Biochemist: This site on a putative Hpt protein from Pseudomonadota mixes acidic and basic patches with glycines and exposed hydrophobic side chains. How does one small binder complement all that? Here are the sequences.

Target: MSGDKIVVVIDRDLEDIVPGYIENRHKDIEALRKAVEEGDTETANVLGHRMKGSGAGYGFDEITEIGRHIETSAKSNDIDGVKKGVADLESYLQRVEVTYE

Starting minibinder: DEEEDEEEALFDKDIFLFIIYQLLEIFEALSNLYKKLFKDDEGDSEEEREAKLKKIERVASKLMRRFKEEVREEAREKRRELRKKKKKKKKQ

Folding the sequences together gives this model.
């Protein structure tokens, strides 16, 4: 399980924009880490909410669920929950392998 | 008055921000796609330019369709939250 690839099948029409979407999620990890260091739950809330709204649109249902977790944690001032969500996002992005149909 | 405005406003702040951020990311994706397709386009025929524009339109349509669905789901969730707040306030 650890280190196994997660295969996601995505609409081929989106092929050219998926790498940029993924890069933005890596940028989100960096912004979330900074927010955690600063106790900035407002930024964490915004970033989690943003991911929740976009993940399923591309076909990354797991990103939507991670975003939901981060948003919920941030709203509850649960910085440890945010930290866990960030770790989950990083692990997911390292394991995800996109194929197109 | 003020508490009613905040909790029962037709324009929920969280829904509005959700919409804005989704649109910004969609615009970024489409902008990057445009730049990629037209980076070295000096030799493009009119037919080739039209095909590139149609590709951008197709991608935009797919992203917008999912965006609308996500907005509907977000609005439904917020309505449930507001309903619960009203019941809790009424009991107090």
């Amino acid at each position: 399980m650890s280190g196994d690839k997660i295969v996601v099948v995505i609409d081929r029409d989106l092929e050219d924009i998926v790498p940029g979407y993924i890069e933005n999620r890596h940028k989100d990890i960096e912004a979330l880490r900074k927010a955690v260091e600063e106790g900035d739950t407002e930024t964490a809330n915004v970033l989690g909410h943003r991911m929740k709204g976009s993940g399923a649109g591309y076909g990354f249902d797991e990103i939507t669920e991670i975003g939901r977790h981060i948003e919920t944690s941030a709203k509850s001032n649960d910085i440890d929950g945010v930290k866990k969500g960030v770790a989950d996002l990083e692990s997911y992005l390292q394991r995800v392998e996109v194929t197109y149909e | 008055d003020e508490e009613e405005d905040e909790e029962e406003a037709l324009f929920d702040k969280d829904i509005f921000l959700f919409i804005i951020y989704q649109l910004l990311e969609i615009f970024e994706a489409l902008s990057n796609l445009y730049k990629k397709l037209f980076k070295d386009d000096e030799g493009d025929s009119e037919e080739e330019r039209e095909a590139k524009l149609k590709k951008i339109e197709r991608v935009a349509s797919k992203l917008m369709r999912r965006f609308k669905e996500e907005v509907r789901e977000e609005a439904r969730e917020k309505r449930r939250e507001l309903r619960k707040k009203k019941k809790k306030k009424k009991k107090q």

Structural biologist: It lays two helices across the site. The structures and binding effects that follow are plausible, but they are computed, not measured. Each mutant changes the binder and is compared with the incumbent, the best design so far.

Biochemist: How does E25Q/L33H look for binding?

Structural biologist: Poor; predicted binding deteriorates sharply. E25 has a salt bridge to the target's R25, whereas neutral glutamine hydrogen-bonds to the target's S54 and R50 backbone. Histidine keeps L33's contacts with target D16 and I17, but is more polar. Either change could be responsible.

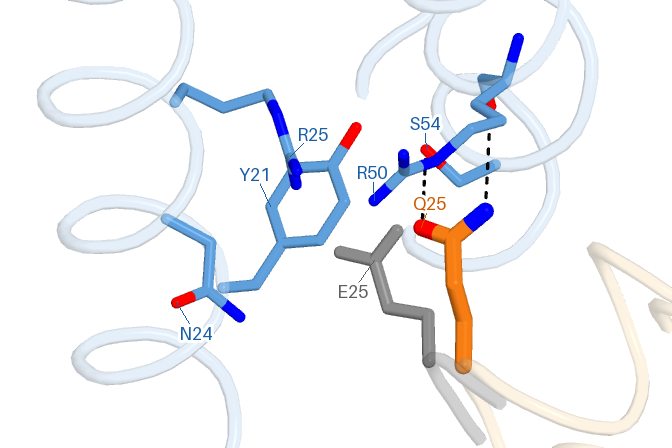
E25Q near target R25, R50 and S54, with the old side chain gray, the new one orange and target residues blue. Only one of the repeated predictions is pictured each time, with dashes for its possible hydrogen bonds; a bond that most other predictions lack is treated as absent in the text.

Biochemist: Is A29M/R58Y going to bind the target worse?

Structural biologist: Yes, it is predicted to. Methionine extends A29's contact with target I17 to the target's Y21 and Y58. Tyrosine trades R58's salt bridge to target D13 for a hydrogen bond and packing. The extra contact may not repay the lost charge pair.

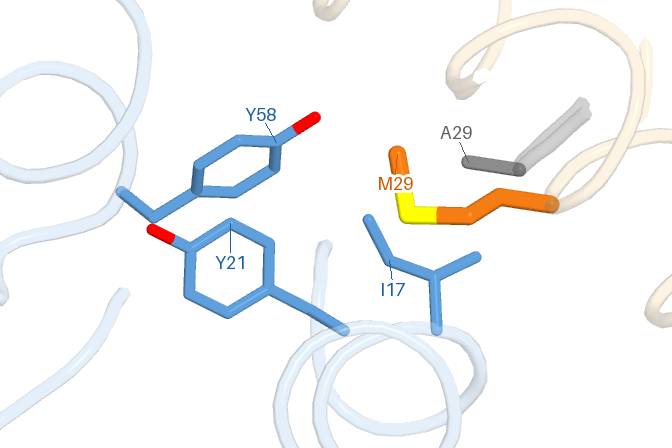
A29M with target I17, Y21 and Y58.

Biochemist: Should I prioritize Y21L/K55E/E74Q when choosing which binders to make?

Structural biologist: No; predicted binding falls steeply. In the incumbent, Y21 lies against target R50, while K55 and E74 pair with target D16 and K52. The mutant cannot be placed reliably, but reversing one charge and erasing another is a plausible cause.

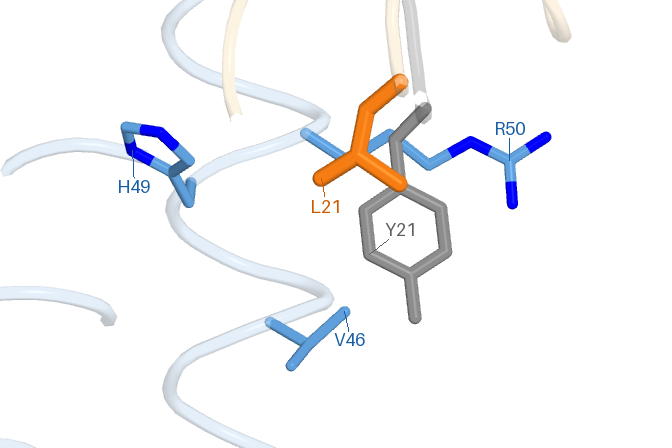
Y21L beside target V46, H49 and R50.

Biochemist: Is binding preserved in E28K/K62R?

Structural biologist: No, it's reduced in the prediction. Lysine gives up E28's hydrogen bond to target N24. Arginine keeps K62's salt bridge to target D11 and touches L14, but loses the bridge to D13. The binder's E25 also parts from target R25, so the damage may be spread around.

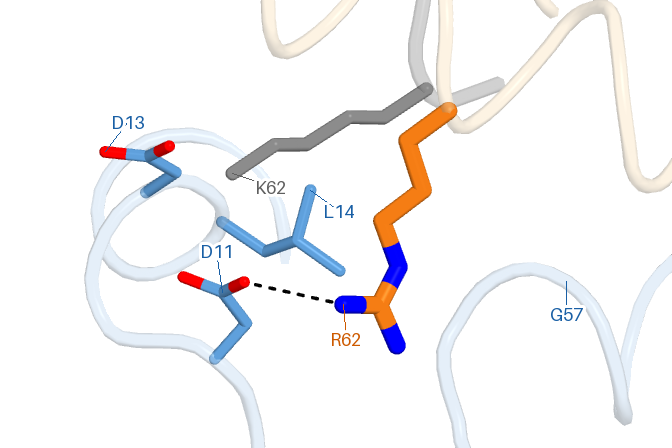
K62R among target D11, D13 and L14.

Biochemist: How does R58D/E74K look?

Structural biologist: Very poor for predicted binding. No dependable complex emerges. Both changes turn a salt bridge into potential repulsion, with aspartate facing target D13 and lysine facing target K52.

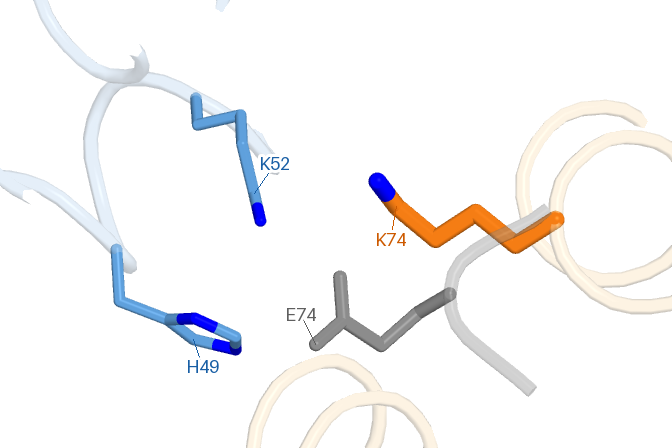
E74K near target H49 and K52.

Biochemist: Will L33I/R58W bind worse?

Structural biologist: Yes, far worse, by prediction. The binder's position is again uncertain. Tryptophan cannot replace R58's charge at target D13, and beta-branched isoleucine may fit target D16 and I17 less well than leucine.

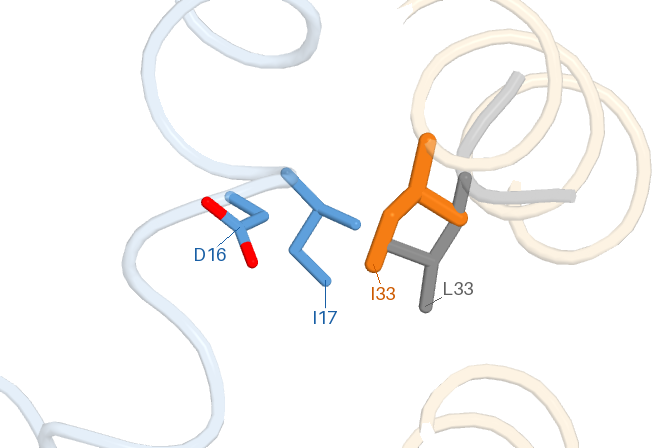
L33I beside target D16 and I17.

Biochemist: Does A29S/K62I deserve priority?

Structural biologist: Yes; predicted binding rises, making this the incumbent. Serine keeps alanine's contact with target I17 and adds a hydrogen bond to target Y58, which the binder's E25 now also engages. Isoleucine surrenders K62's salt bridges to target D11 and D13, resting against D13 and L14 instead. A small hydroxyl and hydrophobic cover for L14 could both help; their shares are unknown.

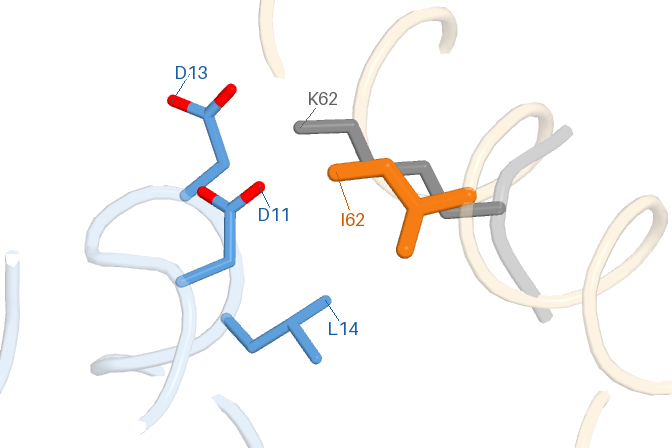
K62I with target D11, D13 and L14.

Biochemist: Does I26L/E74L preserve binding?

Structural biologist: No, modelled binding is reduced. Either side chain at 26 only grazes target Y58. Leucine at 74 loses the salt bridge to target K52 and finds no lasting partner, while the binder's E77 loses its pairing with target R68. Those lost charge pairs seem the likelier cause.

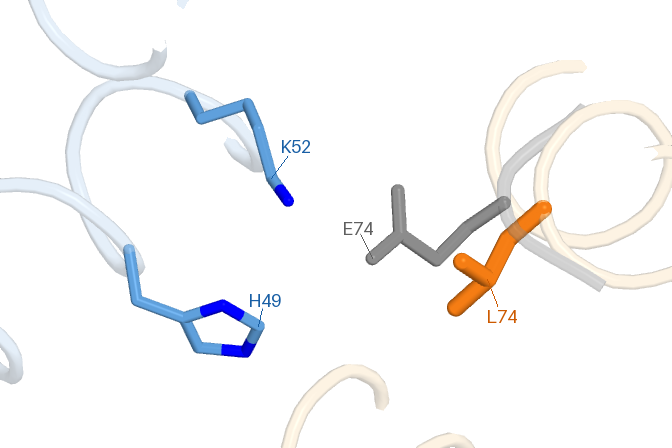
E74L near target H49 and K52.

Biochemist: What is the outlook for Y21F/E25R?

Structural biologist: Poor; expected binding drops a long way. Phenylalanine retains the tyrosine's contacts with target H49 and R50 but loses V46. Arginine lies against target S54 and Y58, abandoning E25's links to target N24 and R25. I suspect a positive charge is unwelcome so near that target arginine.

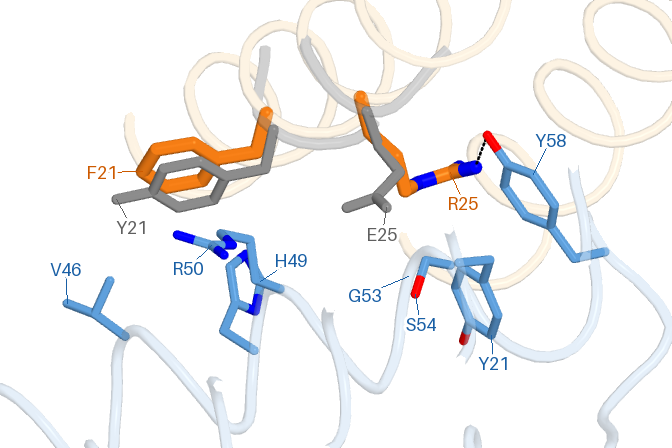
Y21F/E25R with target V46, H49, R50, S54 and Y58.

Biochemist: Is Q22M/V59L/I62V going to bind worse?

Structural biologist: Yes, according to the prediction. Methionine still touches target G53 but lacks Q22's hydrogen bonds to the target backbone at R50 and S54. Leucine at 59 settles against target L14 and I17, which valine hardly reached, while the shorter valine at 62 lets go of L14. The contacts don't single out a culprit.

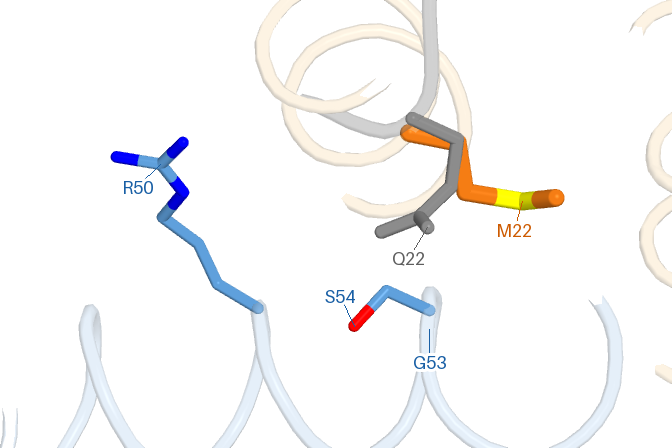
Q22M beside target R50, G53 and S54.

Biochemist: Should I prioritize Y21L/Q22I/E70T?

Structural biologist: Yes; computed binding rises, and this becomes the incumbent, retaining A29S/K62I. Leucine keeps contact with target H49 and R50, though not V46. Isoleucine drops Q22's hydrogen bonds but stays against target G53, and threonine joins it there, whereas E70 touched target A56. Glycine leaves backbone exposed, which compact, uncharged side chains may cover well. Evidently Y21L is tolerable here, despite its appearance in an earlier losing mutant.

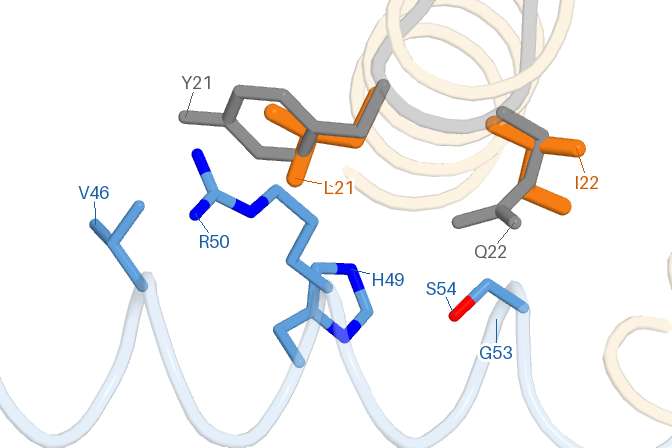
Y21L/Q22I with target H49, R50, G53 and S54.

Biochemist: Is binding preserved in E25F/L33K/I62M?

Structural biologist: No, it's greatly reduced in the model. Phenylalanine shifts toward target R50, G53 and S54, forfeiting E25's bonds to N24 and R25. Lysine at 33 leaves target I17 and bridges to D16, while the binder's K55 loses that partner. Methionine keeps target L14 but exchanges D13 for D11. The new contacts apparently cannot replace the old.

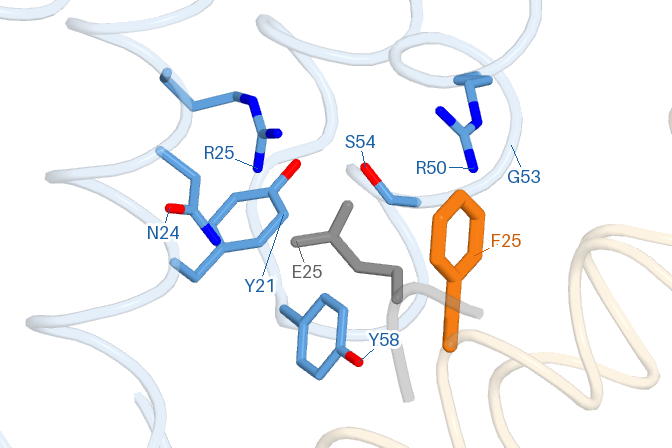
E25F among target N24, R25, R50, G53 and S54.

Biochemist: How does D1S/E28N/K78R look for binding?

Structural biologist: Unremarkable, with predicted binding about unchanged, so the incumbent stays. Position 1 has no stable target contact either way, and asparagine keeps E28's hydrogen bond to target N24. Arginine, like K78, leaves a positive charge near target K52 and K75.

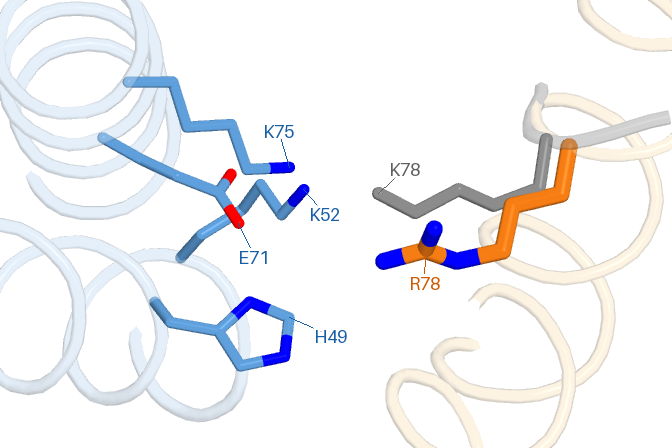
K78R near target K52 and K75.

Biochemist: Will K13D/E48K bind worse?

Structural biologist: No, about equally, by prediction. Neither binder position holds on to the target before or after, which probably explains why these charge reversals matter so little.

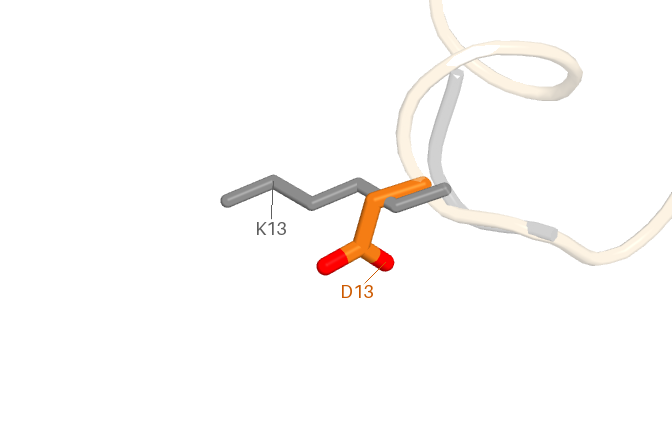
K13D, with no target residue close enough to draw.

Biochemist: Should E28N/D44E/L82Y be a priority?

Structural biologist: No particular reason; expected binding is much the same. Binder positions 44, in a loop, and 82, on the second helix, make no persistent target contact. Asparagine only brushes target N24 here, suggesting that E28's hydrogen bond is not essential.

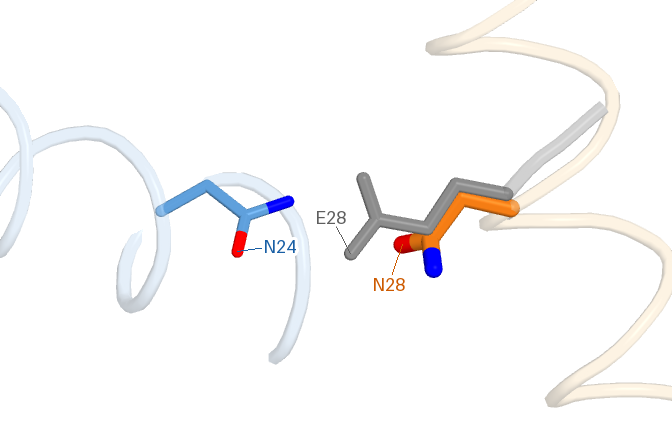
E28N beside target N24.

Biochemist: Is binding preserved with just E28N/D44E?

Structural biologist: Yes, essentially preserved in the prediction, with no gain to carry forward. Asparagine hydrogen-bonds to target N24 as glutamate does, and position 44 remains uninvolved. Position 28 seems not to need a charge.

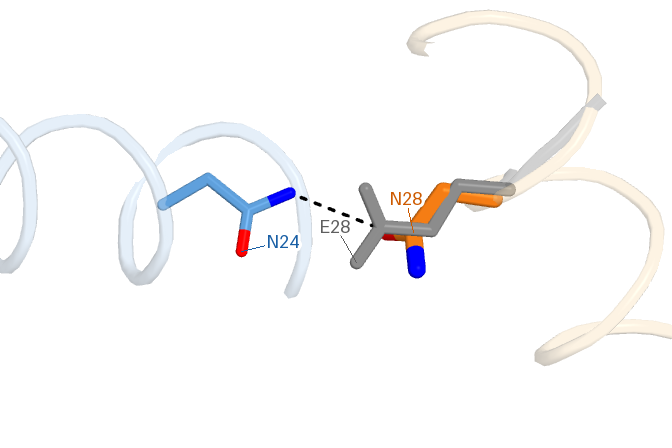
E28N with target N24.

Biochemist: How does E28L/L63N/E77D look?

Structural biologist: Poor; predicted binding deteriorates severely. There is no trustworthy pose to inspect. Leucine cannot make E28's hydrogen bond to target N24, asparagine puts a polar group where L63 meets target I17 and Y58, and aspartate shortens E77's reach toward target R68. Any of these could contribute.

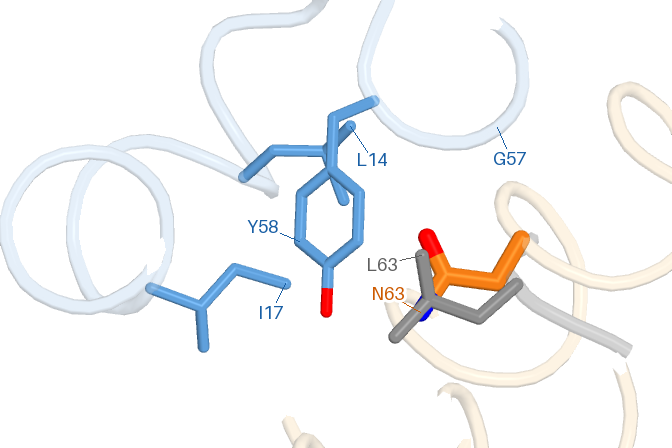
L63N among target L14, I17 and Y58.

Biochemist: Is I22L/T70D/E77D going to bind worse?

Structural biologist: Yes, much worse, in the model. Leucine keeps contact with target G53 and adds S54. Aspartate at 70 merely skims G53, which threonine covered, and brings a charge to a surface with no side chain to pair with it. Aspartate at 77 loses the salt bridge to target R68, probably through being too short.

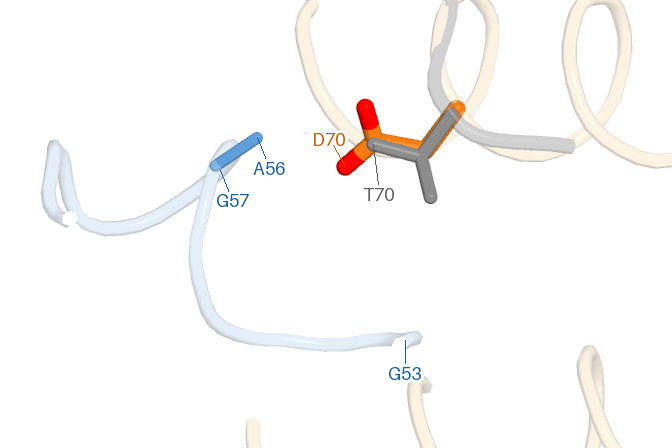
T70D near target G53, A56 and G57.

Biochemist: Which design is best overall?

Structural biologist: The incumbent, Y21L/Q22I/A29S/K62I/E70T, which is predicted to bind far better than the start, with a confidently modelled interface.

Final minibinder: DEEEDEEEALFDKDIFLFIILILLEIFESLSNLYKKLFKDDEGDSEEEREAKLKKIERVASILMRRFKETVREEAREKRRELRKKKKKKKKQ

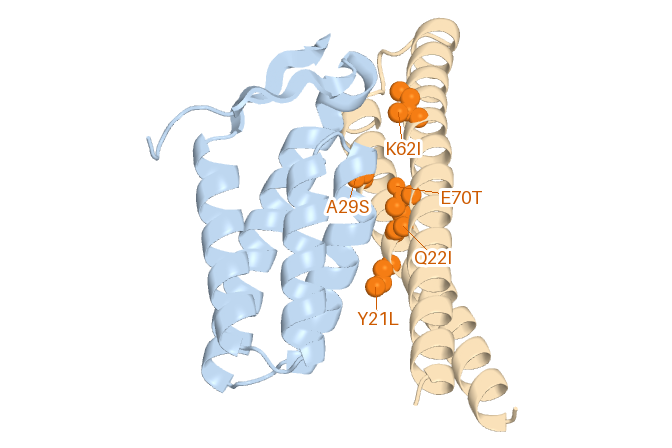
The final complex, with the target pale blue, the binder pale orange and the changed side chains as orange spheres.

Biochemist: So what does this target want from a binder?

Structural biologist: The predictions favor a mostly hydrophobic middle flanked by matched charges, though grouped changes leave each residue's share uncertain. The binder's F18, L21, I22 and T70 cover the target helix from H49 to G53. Its L33, I62 and L63 supply aliphatic side chains for the target patch of L14, I17 and Y58, with a small hydroxyl at 29 bonding to that tyrosine.

Around these, the predictions favor glutamate at binder positions 25, 74 and 77, facing target R25, K52 and R68, and positive charges at 55 and 58, facing target D16 and D13. Position 28 accepts glutamate or asparagine, and positions off the interface look permissive. Avoid removing or reversing those paired charges, shortening E77, putting an acid against target G53, or making L33 or L63 polar.